Student: Which surface does this minibinder cover on its target, the 1,4-alpha-glucan branching enzyme from an unclassified Mesorhizobium?

The target sequence is: MSEAMTTSNHEVIRAWIEAREGRPAVVAAQGKAATLRVDFGEGDEDLRPIEWEDFFKFLDDNNLAFVHQDMTAEGITSRFNKFVPRE

The 68-residue starting binder is: GVTVKIKKRKTKKGKTRVTVFVRDKNGPEPLSMPKEDAINFIRVSLALYLPEEEAKERYLKLKREVLA

In silico complex, binder last:
Amino acid sequence: MSEAMTTSNHEVIRAWIEAREGRPAVVAAQGKAATLRVDFGEGDEDLRPIEWEDFFKFLDDNNLAFVHQDMTAEGITSRFNKFVPRE
Amino acid sequence: GVTVKIKKRKTKKGKTRVTVFVRDKNGPEPLSMPKEDAINFIRVSLALYLPEEEAKERYLKLKREVLA
């Protein structure tokens, strides 16, 4: 429950993100390739929204998996997420 | 090999945000988040990469830094 889980299933990823009012995004550093982010609307980074189709294409093309926690140990909805290479 | 470092700052609206730097053999990956999310993010990140005893020790140190 409080442990993180890993998936590359598009429907699971989308449902997890949308349930937390997140949106698919990318961030691009100067001189570096874009990377995936989940945008929760805090406005702290220069996140660029993208369509779900592009988000999942990037995920698949770059052989990425989504690590996510559903609930914290305190029983609160978690926003922990991380993109890692697939095994 | 994993290190976790943090930096705190305040937004224009006065909210505290935390940038968490998680470094493994592929380099650091800074992520900015609200203070409340950072404590959990640190705990989970350390648990992914370290044995339980070491992860707990590092987590408690970093939690104090966030809350300071």

Tutor: It covers a hydrophobic patch at target F80 and V67, along with charged residues including R37, E42, D44 and K82. The binder's first helix lies over the patch, while its strands meet the charges. All structures and binding changes here come from computational assessment of predicted interfaces, not from measurement.

Student: With the starting binder as the reference, what does R9K+N40S+F41Y do?

Tutor: It is predicted to impair binding severely. In the reference, binder R9 forms a salt bridge with target D44, N40 hydrogen-bonds to target Q69 and S78, and F41 rests against target F80. The new design cannot be placed reliably, so its contacts are unknown, and no single swap can be blamed.

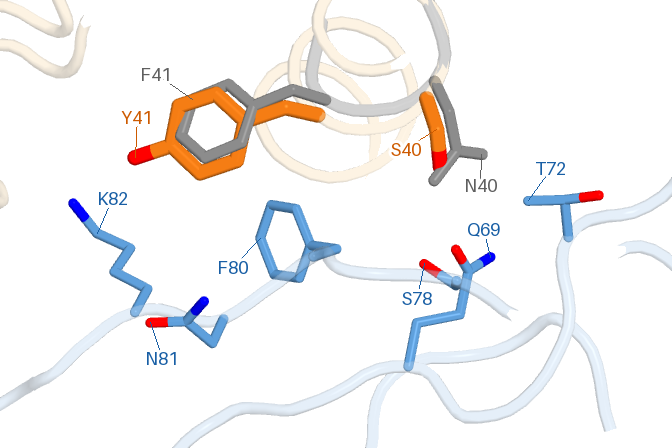
N40S+F41Y overlaid on the reference pose near target Q69, S78 and F80, with old side chains gray, new ones orange and target residues blue. Only one of the repeated predictions is pictured each time, with dashes for its possible hydrogen bonds; the description keeps to bonds found in a majority of the models.

Student: What about R17E+R43V+L48I?

Tutor: A large predicted loss, with no dependable pose. Binder R17 originally lies against target E42, R43 grazes Q69 and A73, and L48 covers V67 and F80. A glutamate facing E42 may be repelled, though the helix swaps could matter too.

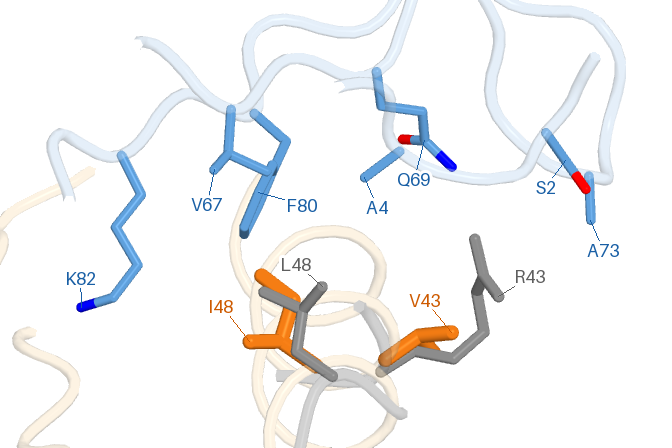
R43V+L48I overlaid on the reference pose near target V67, Q69, A73 and F80.

Student: And V44R alone?

Tutor: The modelled interaction gets much weaker. Binder V44 sits on the helix against target F80, and with arginine no clear binding arrangement emerges. A long, charged side chain probably suits that hydrophobic spot poorly.

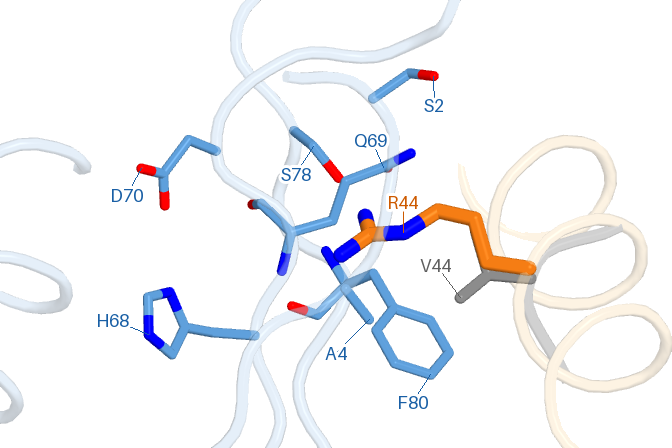
V44R overlaid on the reference pose near target Q69, S78 and F80.

Student: How does N40S+R43K+L48A fare?

Tutor: It is computed to be very unfavorable, and its placement is uncertain. Serine may fall short of target Q69 and S78, and alanine offers V67 and F80 less surface than leucine. Neither effect can be separated from that of R43K.

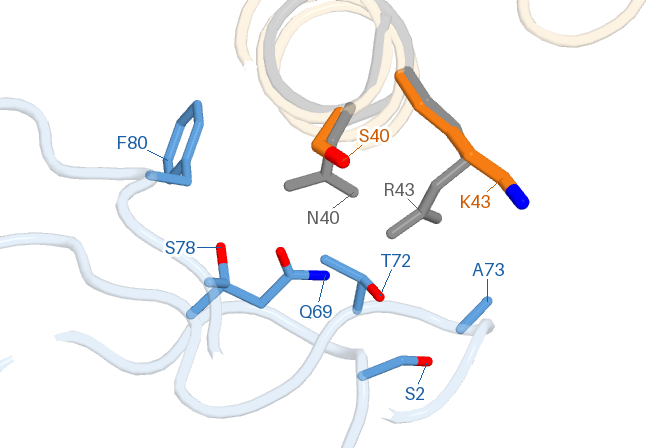
N40S+R43K overlaid on the reference pose near target Q69, T72, A73 and S78.

Student: What happens with S32T?

Tutor: Predicted binding is essentially unchanged, so the reference stays. Binder S32, on the third strand, hydrogen-bonds to target D44 and nestles against D44 and E45. Threonine keeps only the packing with D44, suggesting that the hydrogen bond is dispensable.

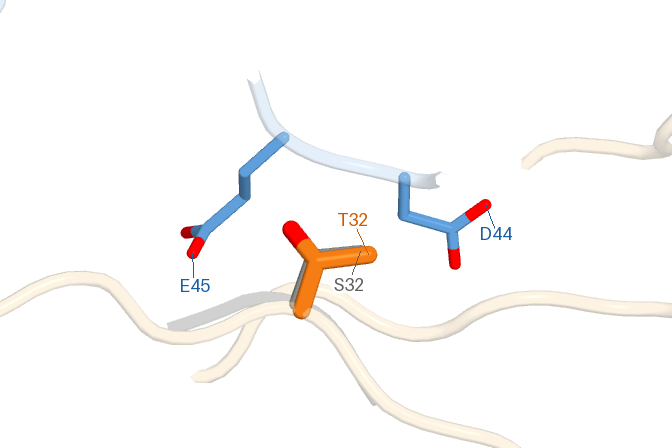
S32T beside target D44 and E45.

Student: And S45N?

Tutor: That brings a large predicted loss. Binder S45, on the helix, only brushes target F80. The larger asparagine might crowd the patch, but without a trustworthy pose the contacts cannot settle it.

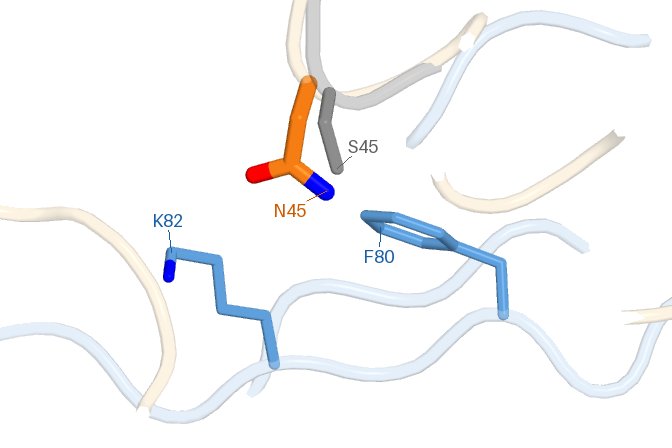
S45N overlaid on the reference pose near target F80 and K82.

Student: What does S32M do?

Tutor: It is computed to be about neutral and is not kept. Like threonine, methionine leans on target D44 without serine's hydrogen bond, so this position seems to accept quite different side chains.

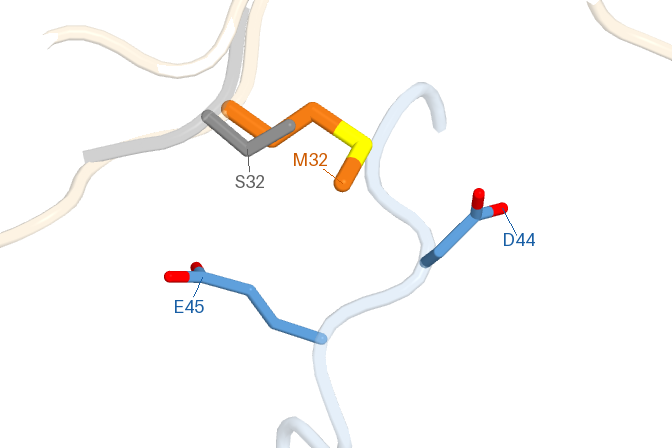
S32M beside target D44 and E45.

Student: How about V44L?

Tutor: It is predicted to impair binding. Leucine still meets target F80 and reaches Q69, while binder L48 gains contact with target K82. However, binder N40 loses its hold on target T72 and S78, and binder E29 loses its salt bridge to K82. The extra bulk may shift the binder.

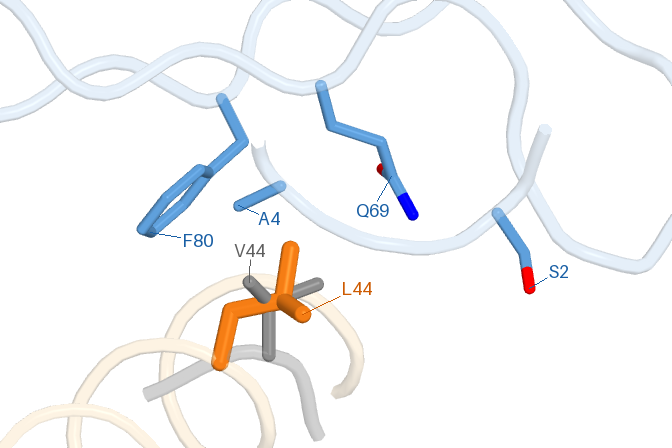
V44L beside target Q69 and F80.

Student: And P34S?

Tutor: A predicted gain, and this design becomes the reference. Binder P34, on the third strand, only skims target E42, and serine has no persistent partner on the target. The contacts do not explain the gain.

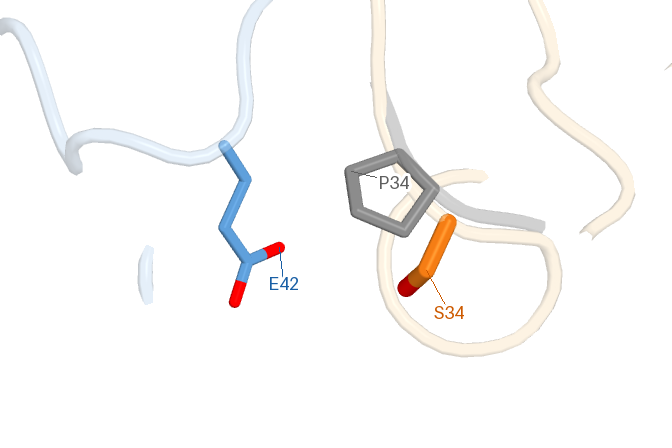
P34S near target E42.

Student: What does V44I do on that background?

Tutor: The modelled interaction becomes far weaker. Isoleucine touches target Q69 as well as F80, but binder P30 loses its backbone hydrogen bond to target R37, and binder D37 its salt bridge to target R79. As with leucine, a slightly larger side chain seems to disturb contacts elsewhere.

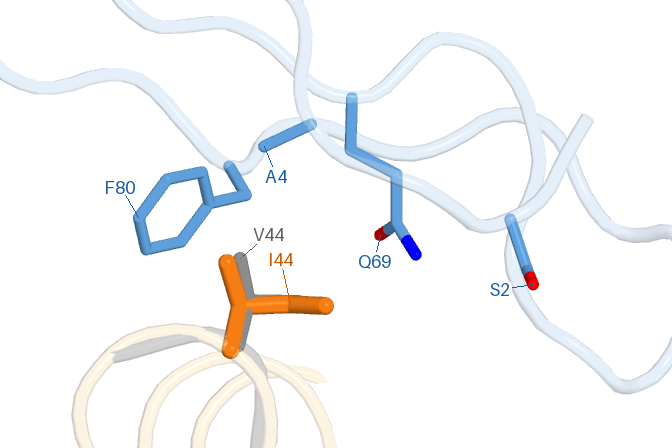
V44I beside target Q69 and F80.

Student: What about R17D?

Tutor: It is computed to be strongly unfavorable, leaving no reliable pose. In the current reference, binder R17 reaches from the second strand to form a salt bridge with target E42. Aspartate is shorter and negative, so it probably trades attraction for repulsion at this acidic loop.

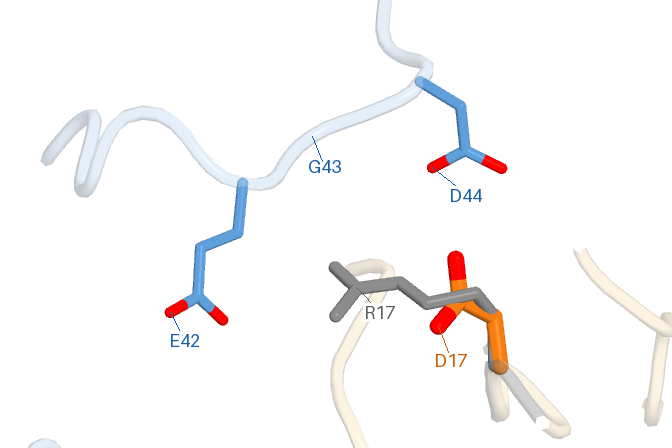
R17D overlaid on the reference pose near target E42, G43 and D44.

Student: And D37N+V44I+Y49D?

Tutor: Another large predicted loss, with the binding arrangement unresolved. The swaps remove the charge that pairs with target R79, enlarge the residue on F80, and replace the ring lying against K82. V44I is already very damaging alone in the predictions, so this says little about the other two.

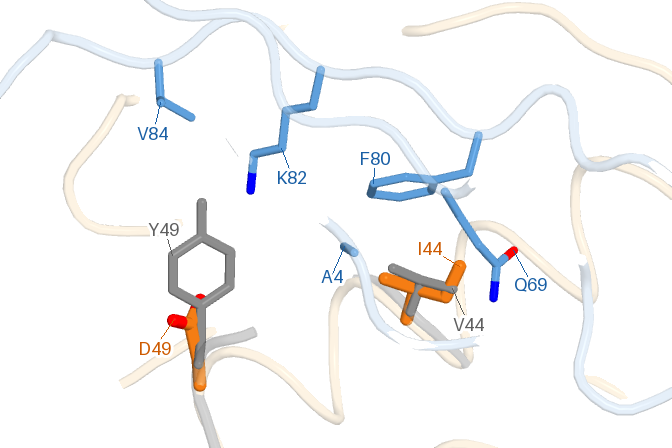
V44I+Y49D near target Q69, F80, K82 and V84.

Student: How does L31Q+S34P+P51S fare?

Tutor: It is predicted to improve binding and becomes the reference, with proline back at 34. Binder L31 rests on target R37, whereas glutamine lightly touches R37, E45 and N81. Neither position 34 nor loop position 51 holds a lasting target contact, before or after. Glutamine may suit its polar surroundings better, but the credit belongs to the combination.

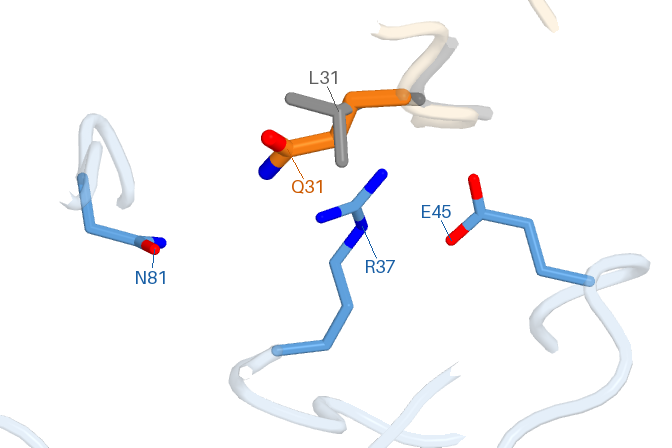
L31Q beside target R37, E45 and N81.

Student: What happens with V22F?

Tutor: The modelled interaction weakens. Binder V22, on the second strand, just reaches target K82. Phenylalanine finds no stable target contact, although binder P34 now settles against target E42. These contacts leave the loss unexplained.

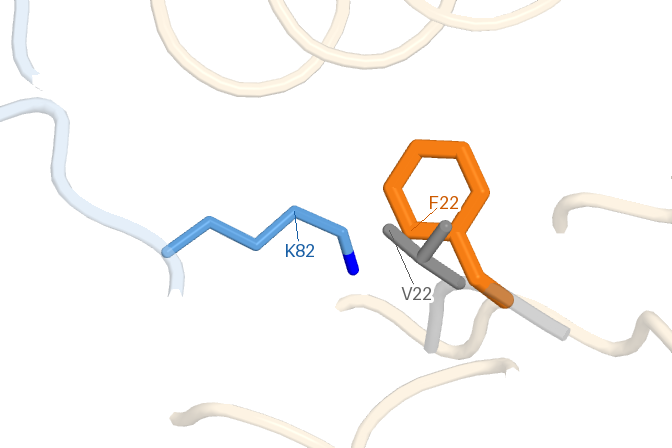
V22F near target K82.

Student: And Q31I+E36K+S45N?

Tutor: It is predicted to impair binding greatly, and the design has no convincing placement. Isoleucine removes the amide near target N81, while binder E36 has no regular target contact to lose. S45N, beside target F80, gives a large predicted loss alone and may be sufficient here.

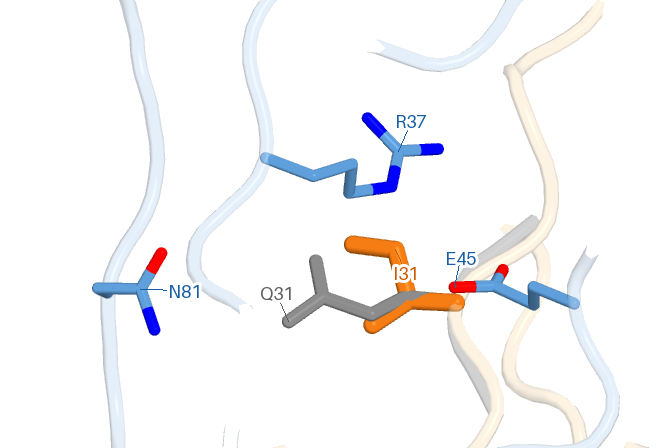
Q31I overlaid on the reference pose near target R37, E45 and N81.

Student: What does P30S do?

Tutor: It is computed to be favorable and is kept. Serine preserves the backbone hydrogen bond to target R37. Neighboring binder Q31 now lies against R37 and hydrogen-bonds to the backbone of target N81, and binder P34 meets target E42. In exchange, binder E29 loses a salt bridge to R37, and L48 leaves target V67. Removing the rigid proline may let the strand settle more comfortably.

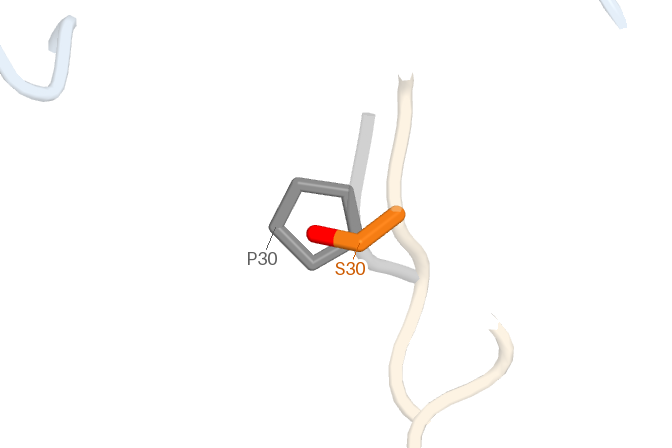
P30S on the binder, with no target residue close enough to be drawn.

Student: Which design comes out best overall?

Tutor: The one carrying P30S+L31Q+P51S, a large predicted gain over the start. Its sequence is: GVTVKIKKRKTKKGKTRVTVFVRDKNGPESQSMPKEDAINFIRVSLALYLSEEEAKERYLKLKREVLA

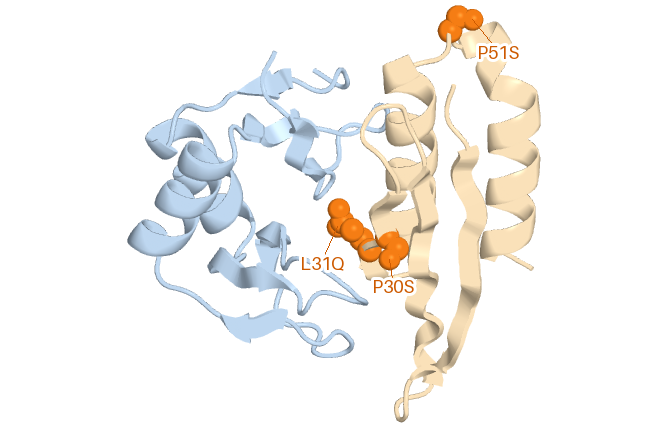
The final complex, with the target pale blue, the binder pale orange and the side chains of P30S+L31Q+P51S as orange spheres.

Student: So what does this target want from a binder?

Tutor: The predictions favor a closely fitted helix over target F80, with aromatic F41 and compact, hydrophobic V44 on the patch and a small serine at 45. Around them, binder N40 offers an amide to target Q69 and S78, binder D37 pairs with target R79, and binder R43 with target E74.

Elsewhere, they favor complementary charges: binder R9 and R17 facing the target's acidic E42 and D44 loop, and binder D24 and E29 facing target K82, with binder N26 against target V84 and P85. Of these, only R17 is swapped alone. The third strand does best with serine at 30, bonding through the backbone to target R37, and glutamine at 31 reaching target N81, while position 32 tolerates serine, threonine or methionine.

They disfavor an acidic residue at binder position 17, asparagine at 45, and enlarging V44, even to leucine or isoleucine.